A tyrosine on a β-strand is the only aromatic residue at this binding site, where it offers a partner both a flat ring and a hydroxyl group. The target is an HTH LytTR-type domain-containing protein from Spirosomataceae, and the binder is an 88-residue minibinder that meets it mainly through two helices. All structures and binding effects described here are model predictions, and experiments might show otherwise.

Target sequence: MKYFIKKNNYVNIRHVILLQGIENYTLFHLEDGSKIMSSHTLKRHQEKLANEAFLRVNRSTLVNTSFVQKVQTKNAVRFIHLTDGKEIKVSRRRQGTLRQLAINNYFQGLSTAH

Starting binder sequence: MSAEDERRRFRKALKILKAIAEVTDQELRAEYIKEVGRQYRGEISRRFRELRRYADDYIKKSAGGDEEGARKAKERLRAYIEEAERAL

Structure prediction before any mutation:
Amino acid sequence: MKYFIKKNNYVNIRHVILLQGIENYTLFHLEDGSKIMSSHTLKRHQEKLANEAFLRVNRSTLVNTSFVQKVQTKNAVRFIHLTDGKEIKVSRRRQGTLRQLAINNYFQGLSTAH
Amino acid sequence: MSAEDERRRFRKALKILKAIAEVTDQELRAEYIKEVGRQYRGEISRRFRELRRYADDYIKKSAGGDEEGARKAKERLRAYIEEAERAL
């Protein structure tokens, strides 16, 4: 799916591992290691991706659930491990995000509905 | 405007520019550095003027197709950002 970052610039959203909020900008991390910037906030992208399998896991990170390998608890803090080796801390406020992640992982092998 | 507020705004600009340096496409890097310049055009402090000088040099070299000049300008901008962060 083409996801437009700006006029004449798009990414295939299925290849995006995560979006990282950096002040009023958003950095897209792609699975091939490349990175692309957007002048839109992470919140705006989260709203535009509401029907896609992306979950906000902390103040600065929106994760593509297709790249989640596992969830681990270390010293009462939860971390999401991505297939590329990244480890993302889940904020205390976003514990409900983990339940949504488990639901999405259950259905990924059965259908393409997110 | 307080010195603490100006320092905070400068730190934000540096954080954004560091992230832009990670962008793979050179044309997009230059375009976003221009956008940051527009966002901070009202900042008149010495440190913002210095940052703008390095950023403008990179933009100019990138637009001119001078690949070696652009590479050197990018390295100078990156070094300035690192030094400026240490000085904050």
């Amino acid at each position: 799916m083409k996801y437009f970052i700006k006029k004449n610039n798009y990414v295939n959203i299925r290849h995006v591992i995560l979006l990282q909020g950096i002040e009023n900008y958003t950095l897209f991390h792609l699975e091939d290691g490349s990175k692309i910037m957007s002048s839109h906030t992470l919140k705006r992208h989260q709203e535009k991706l509401a029907n896609e399998a992306f979950l906000r896991v902390n103040r600065s990170t929106l994760v593509n659930t297709s790249f989640v390998q596992k969830v681990q608890t270390k010293n009462a803090v939860r971390f999401i491990h991505l297939t590329d080796g990244k480890e993302i801390k889940v904020s205390r406020r976003r514990q409900g995000t983990l339940r949504q992640l488990a639901i999405n992982n259950y259905f990924q092998g059965l259908s393409t509905a997110h | 405007m307080s010195a603490e507020d100006e320092r905070r705004r400068f730190r934000k600009a540096l954080k954004i520019l560091k992230a832009i340096a990670e962008v793979t496409d050179q044309e997009l890097r230059a375009e976003y550095i221009k956008e940051v310049g527009r966002q901070y055009r009202g900042e008149i402090s010495r440190r913002f003027r210095e940052l703008r000088r390095y950023a403008d040099d990179y933009i100019k070299k990138s637009a001119g197709g001078d690949e070696e000049g652009a590479r050197k300008a990018k390295e100078r901008l990156r070094a300035y950002i690192e030094e400026a962060e240490r000085a904050l």

The tyrosine is target Y25. Around it, the target presents I22, L27, K35 and M37 on strands and E23 in a loop. Target residues are always marked as such, and all others belong to the binder. Each variant is built from and compared with the reference, the best design up to that point, which at first is the starting binder.

## Variant 1: A19->I

A19, in the first helix, rests against target I22. The replacement A19->I is predicted to weaken binding greatly, and the variant cannot be placed reliably on the target. Although isoleucine matches the nonpolar surface chemically, its branched side chain probably needs more room than this position offers.

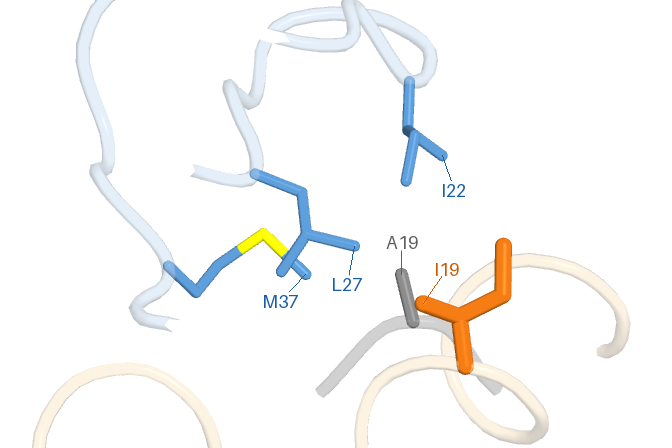
A19->I is shown near target I22, L27 and M37, with the old side chain in gray, the new one in orange and target residues in blue. In every panel, a dashed line is a polar contact in that particular model; a bond that most other predictions lack is treated as absent in the text.

## Variant 2: Q39->W

Q39->W replaces a second-helix glutamine that forms a hydrogen bond with target Y25. The variant is predicted to weaken binding. W39 lies against the tyrosine without that bond, and K15 loses contact with target I22. The bulky ring may shift the fit of the helices, at a cost that aromatic contact does not repay.

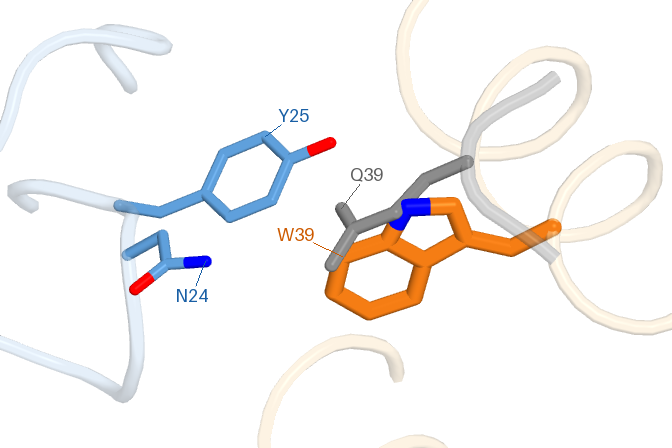
Q39->W is shown beside target N24 and Y25.

## Variant 3: T24->Q, E31->D, Q39->N

This variant combines T24->Q, E31->D and Q39->N. T24, in the loop between the helices, touches target S34 and hydrogen-bonds to the backbone of target K35. E31 forms a salt bridge with target K6, and Q39 bonds to target Y25.

Together the replacements are predicted to weaken binding severely, leaving no dependable binding arrangement. All remain polar but change in length, which could put their partners out of register. Their separate effects are unknown.

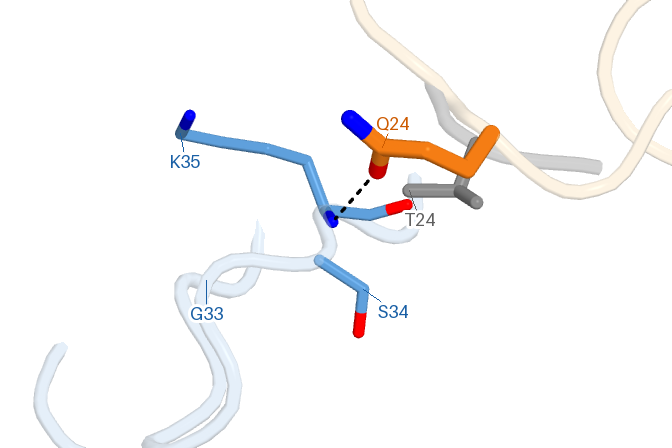
T24->Q is shown with target G33, S34 and K35.

## Variant 4: A19->W, Y32->V, V36->T

A19->W alters the contact with target I22, and V36->T changes a residue that only grazes target Y25. The third replacement, Y32->V, removes a ring that lies against target Y25 and M37 and hydrogen-bonds to the latter's backbone.

A large weakening of binding is predicted, and the binder's position becomes uncertain. Crowding at position 19 and loss of the ring at 32 are both plausible causes.

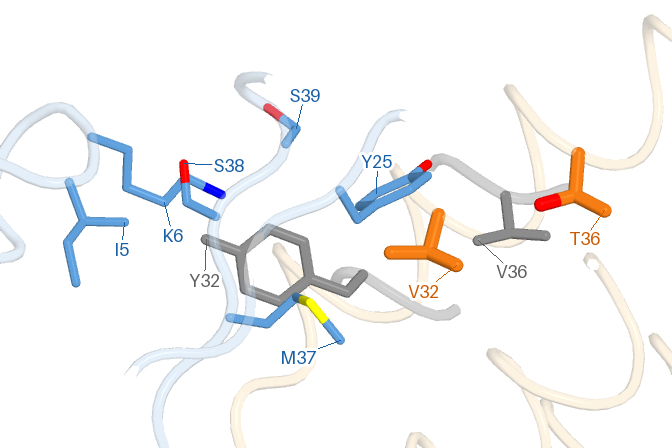
Y32->V and V36->T are overlaid on the reference pose near target Y25, M37, S38 and S39.

## Variant 5: I20->F, L28->R, V36->K

The replacements I20->F, L28->R and V36->K affect residues that touch target M37, target N9 and, faintly, target Y25, respectively. The set is predicted to weaken binding sharply, with no trustworthy model of the complex. Phenylalanine may crowd the methionine, and the arginine may be repelled by nearby target K6, but neither idea is tested alone.

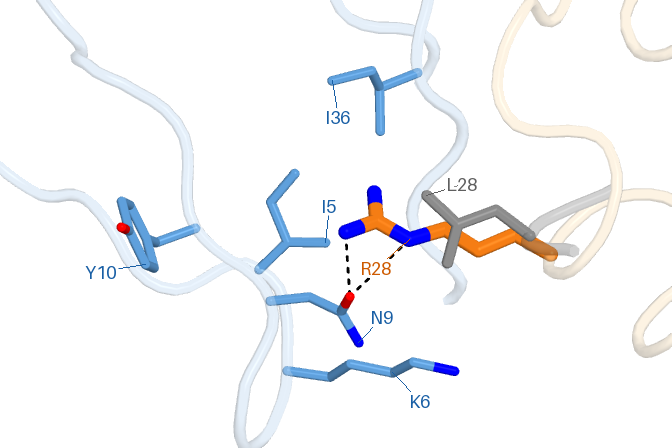
L28->R is shown among target K6, N9, Y10 and I36.

## Variant 6: I20->A

I20->A shortens a first-helix side chain that presses against target M37. This replacement is predicted to strengthen binding, and the variant becomes the reference.

A20 itself only brushes the methionine. However, A19 now reaches target M37 and E35 meets target Y25, while K15 loses target I22. The isoleucine probably held the helix away from the strands, so that removing bulk lets neighboring residues settle onto the target.

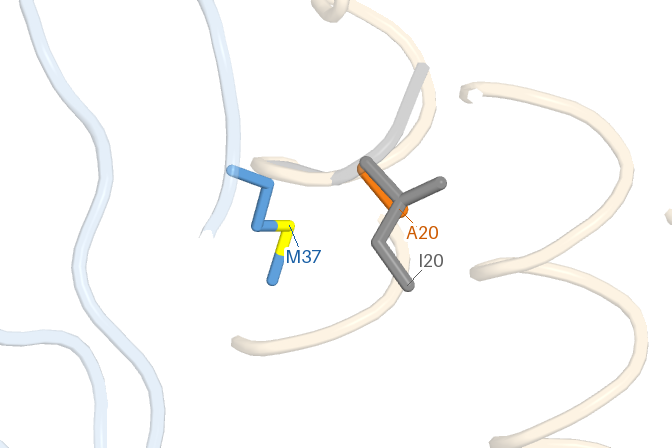
I20->A is shown next to target M37.

## Variant 7: E22->M

E22, near the end of the first helix, makes only slight contact with target K35 in the current reference. Binding is predicted to weaken greatly with E22->M. The methionine merely skims target L27 and K35. The contacts alone do not account for so large a loss, but glutamate's negative charge could attract the lysine even without close contact.

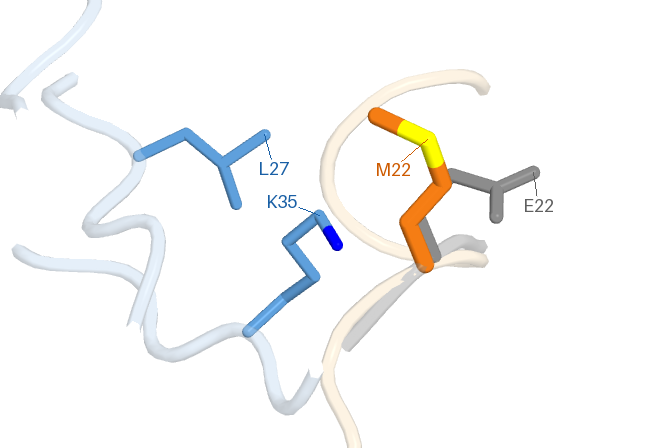
E22->M is shown with target L27 and K35.

## Variant 8: K15->R

K15->R changes a first-helix lysine that lies along target E23 and forms a salt bridge with it. The variant is predicted to strengthen binding and is carried forward as the reference. R15 makes the same kinds of contact, so no new partner explains the gain. Its broad guanidinium group may engage the carboxylate with better geometry than lysine's amine.

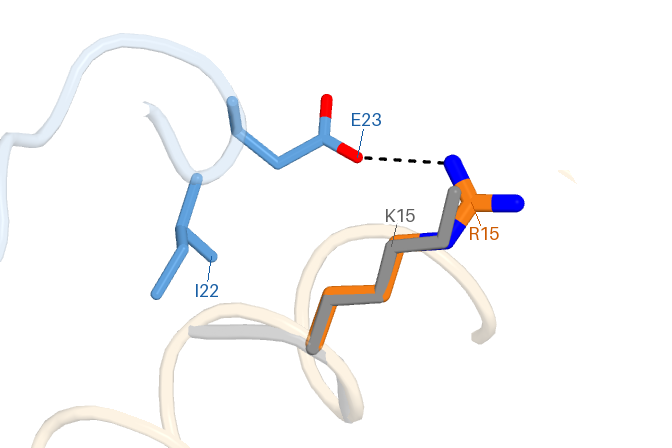
K15->R is shown beside target I22 and E23.

## Variant 9: T24->S, Y32->F, E35->P

Here T24->S is combined with Y32->F and E35->P. T24 touches target S34 and bonds to the backbone of target K35. Y32 contacts target Y25 and M37, with a hydrogen bond to the methionine's backbone, and E35 lightly touches target Y25.

Binding is predicted to stay about the same, so the reference is retained. S24 preserves the loop contacts. F32 lacks the hydroxyl and its bond, but keeps the ring contacts and adds target S38 and S39. P35 has no lasting contact, and Q39 loses its bond to target Y25. Gains and losses may cancel.

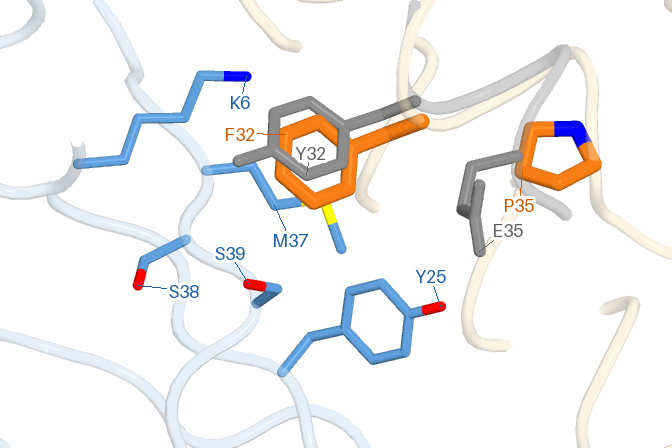
Y32->F and E35->P are shown near target Y25, M37, S38 and S39.

## Variant 10: T24->S

T24->S is now made alone, at the loop residue that meets target S34 and the backbone of target K35. It is predicted to weaken binding. Serine retains these contacts, which therefore do not explain the result, though threonine's methyl group may help hold the loop in shape. The other replacements in variant 9 may have offset this cost.

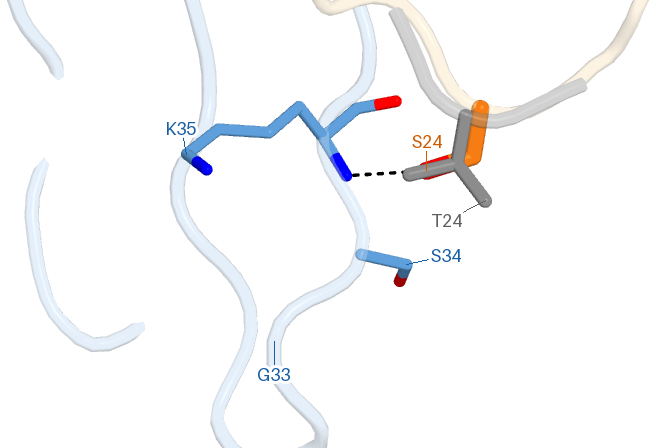
T24->S is shown alongside target G33, S34 and K35.

## Variant 11: L28->F, E31->T, Q39->H

L28->F, E31->T and Q39->H all fall in the second helix. L28 grazes target K6 and N9, E31 forms a salt bridge with target K6, and Q39 hydrogen-bonds to target Y25. The combination is predicted to strengthen binding, and all three replacements enter the reference.

T31 now sits against target Y25, whereas F28 and H39 make no persistent target contact. E22 regains a salt bridge with target K35, V23 moves from target M37 to target K35, and E27 reaches target M37. T24 loses its contact with target S34 and its backbone-to-backbone bond with target K35. The binder appears to have reseated itself, a shift that this variant cannot assign to any one replacement.

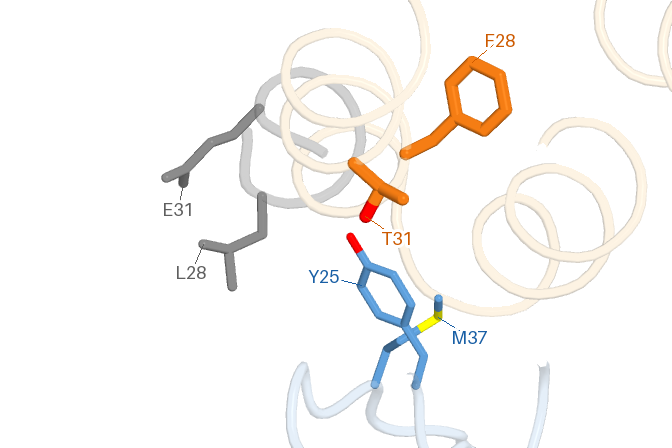
E31->T and L28->F are shown near target Y25 and M37, with the earlier binder overlaid on the new pose.

## Variant 12: R15->Y, A19->R, E22->R

In the first helix, R15->Y and E22->R replace the salt-bridge partners of target E23 and K35, while A19->R replaces the alanine against target I22 and M37. The variant is predicted to weaken binding drastically and has no well-defined placement. One charge pair is removed, another becomes repulsive, and a long charged side chain faces a nonpolar patch. Any of these could contribute.

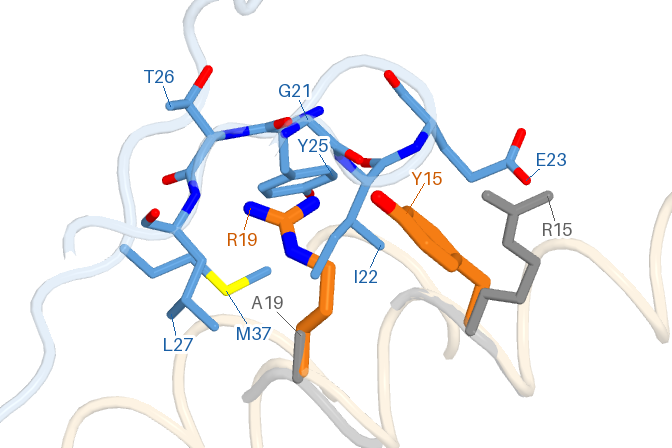
R15->Y and A19->R are overlaid on the reference pose near target I22, E23, L27 and M37.

## Variant 13: V36->R

V36, in the second helix, has no sustained contact with the target in this reference. V36->R is predicted to weaken binding by a large margin. The arginine does not engage the target either, but E27 loses target M37 and E35 no longer lies against target Y25. The effect seems indirect, perhaps through disturbed packing between the binder's own helices.

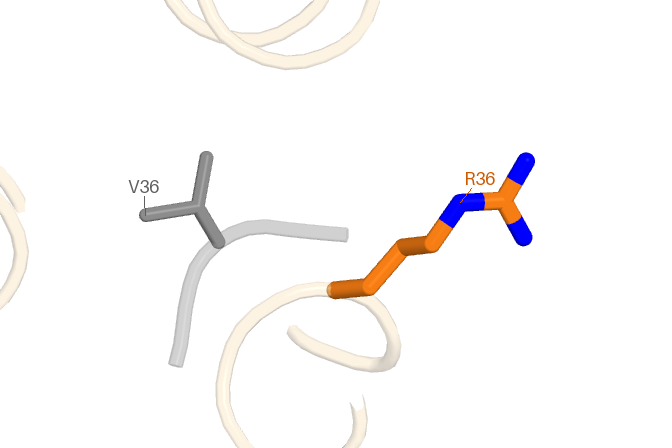
V36->R is shown with no target residue close enough to be drawn.

## Variant 14: T31->E

T31->E restores the starting glutamate in place of the threonine that touches target Y25. A large loss of binding strength is predicted.

E31 contacts the tyrosine and even hydrogen-bonds to it, but its former salt bridge with target K6 does not return. E35 loses both its hydrogen bond and its packing with target Y25, and V23 loses target K35. The longer side chain probably competes with E35 for the tyrosine. This single reversal shows that T31 matters in the current reference.

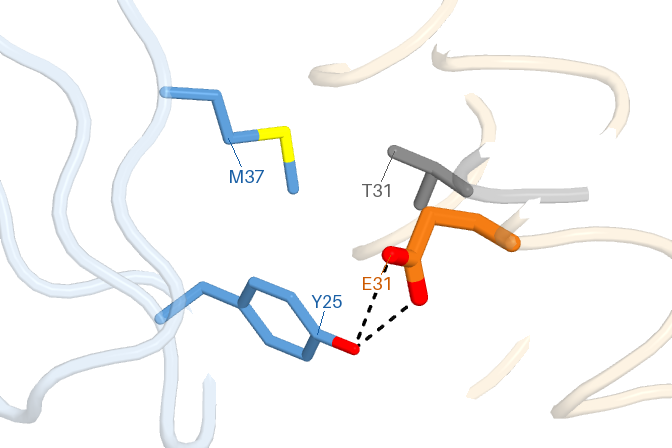
T31->E is shown with target Y25 and M37.

## Variant 15: V23->L

V23 closes the first helix and leans on target K35. Lengthening it through V23->L is predicted to weaken binding substantially. L23 contacts target I36 and M37 instead, while A20 and E27 both lose the methionine. Leucine likely wedges against the strand and displaces its neighbors, so new nonpolar contacts come at a net cost.

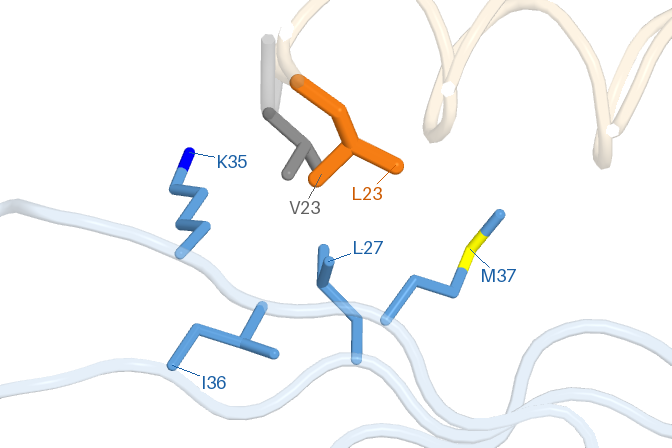
V23->L is shown among target L27, K35, I36 and M37.

## Variant 16: A19->Y

A19->Y puts an aromatic ring where alanine touches target I22 and M37. The replacement is predicted to weaken binding. Y19 keeps target I22 and reaches target L27, but neither it nor A20 contacts target M37. The ring may find room to one side while still lifting the helix off the methionine.

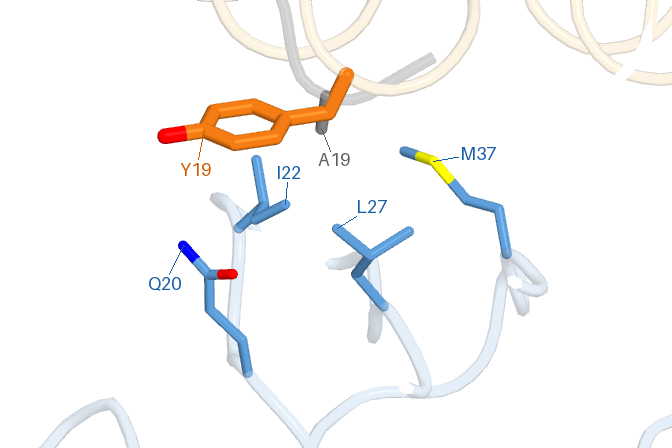
A19->Y is shown near target Q20, I22, L27 and M37.

## Variant 17: A19->V

A19->V makes a smaller addition at the same contact with target I22 and M37. Binding is again predicted to weaken. V19 keeps both partners and adds target L27, and K12 gains a hydrogen bond to target N24. However, A20 loses target M37, and the salt bridge between E22 and target K35 breaks. Even two extra methyl groups seem enough to tilt the helix.

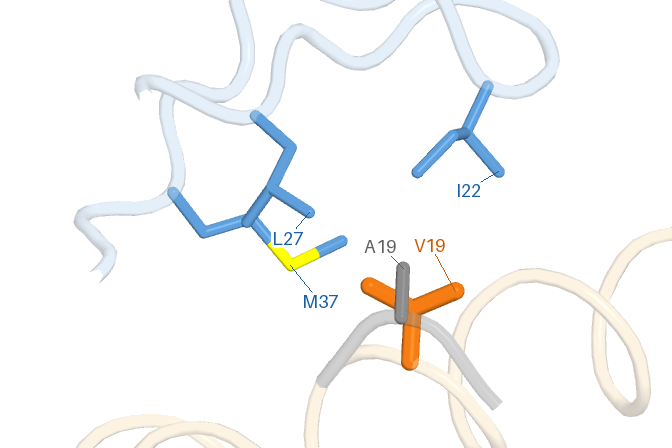
A19->V is shown against target I22, L27 and M37.

## Variant 18: R15->H, A19->E, E35->Y

R15->H changes the salt-bridge partner of target E23, and A19->E changes the contact with target I22 and M37. E35->Y replaces a glutamate that lies against target Y25 and hydrogen-bonds to it.

The three together are predicted to weaken binding severely, and no credible complex emerges. Histidine is shorter than arginine and mostly uncharged, glutamate suits a nonpolar patch poorly, and the new ring may crowd target Y25. The loss cannot be divided among them.

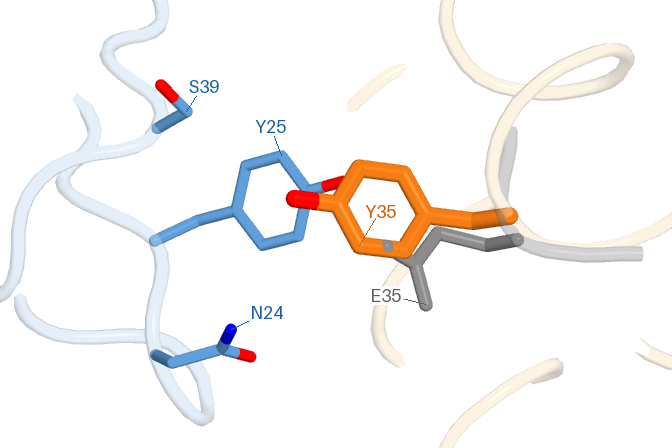
E35->Y is overlaid on the reference pose beside target N24, Y25 and S39.

## Variant 19: E22->Q, T31->Y, E35->L

E22->Q neutralizes the salt-bridge partner of target K35. T31->Y and E35->L replace residues that touch target Y25, the latter also through a hydrogen bond. This combination is predicted to weaken binding greatly.

Q22 stays against the lysine without a salt bridge, and L35 makes no stable contact. Y31 touches target Y25 and M37 and bonds to the methionine's backbone. V23 gains target I36, but A20 and E27 lose target M37. The new ring's contacts probably fail to compensate for the lost polar interactions and displaced neighbors.

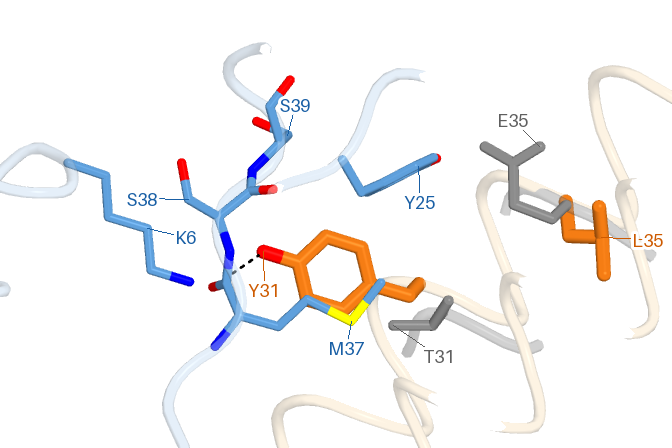
T31->Y and E35->L are shown near target K6, Y25, M37 and S39.

## The resulting design

The best design is variant 11, which carries K15->R, I20->A, L28->F, E31->T and Q39->H. It is predicted to bind far more strongly than the starting binder, and its interface is modelled with confidence.

Final binder sequence: MSAEDERRRFRKALRILKAAAEVTDQEFRATYIKEVGRHYRGEISRRFRELRRYADDYIKKSAGGDEEGARKAKERLRAYIEEAERAL

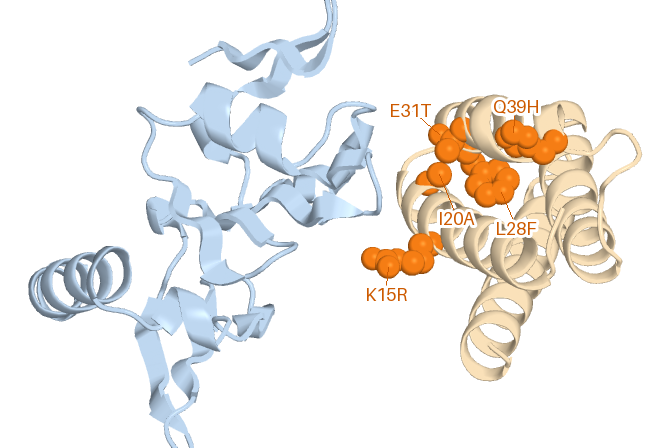
The final complex is shown with the target in pale blue, the binder in pale orange and side chains that differ from the start as orange spheres.

## What the target asks of a binder

The predictions favor a first helix that lies close to the target's strands, with small side chains over the nonpolar patch. Alanine is preferred at position 19, against target I22 and M37, and at position 20, against target M37. Valine suits position 23, beside target K35. Complementary charges flank this patch: arginine at 15 pairs with target E23, which K12 and I16 also touch, and glutamate at 22 pairs with target K35.

At target Y25, the favored arrangement is a compact threonine at 31 and a hydrogen-bonding glutamate at 35, with I16 also touching the tyrosine. E27 adds contact with target M37. F28 and H39 accompany this arrangement, but their individual value is unresolved.

The predictions disfavor added bulk at 19, 20 and 23, loss of the negative charge at 22, and a return to glutamate at 31 once the binder has reseated. Serine at 24, arginine at 36 and tryptophan at 39 are also unfavorable as single replacements. On this surface, an added contact is often predicted to cost more than it gains when it displaces neighbors from target M37, Y25 or K35.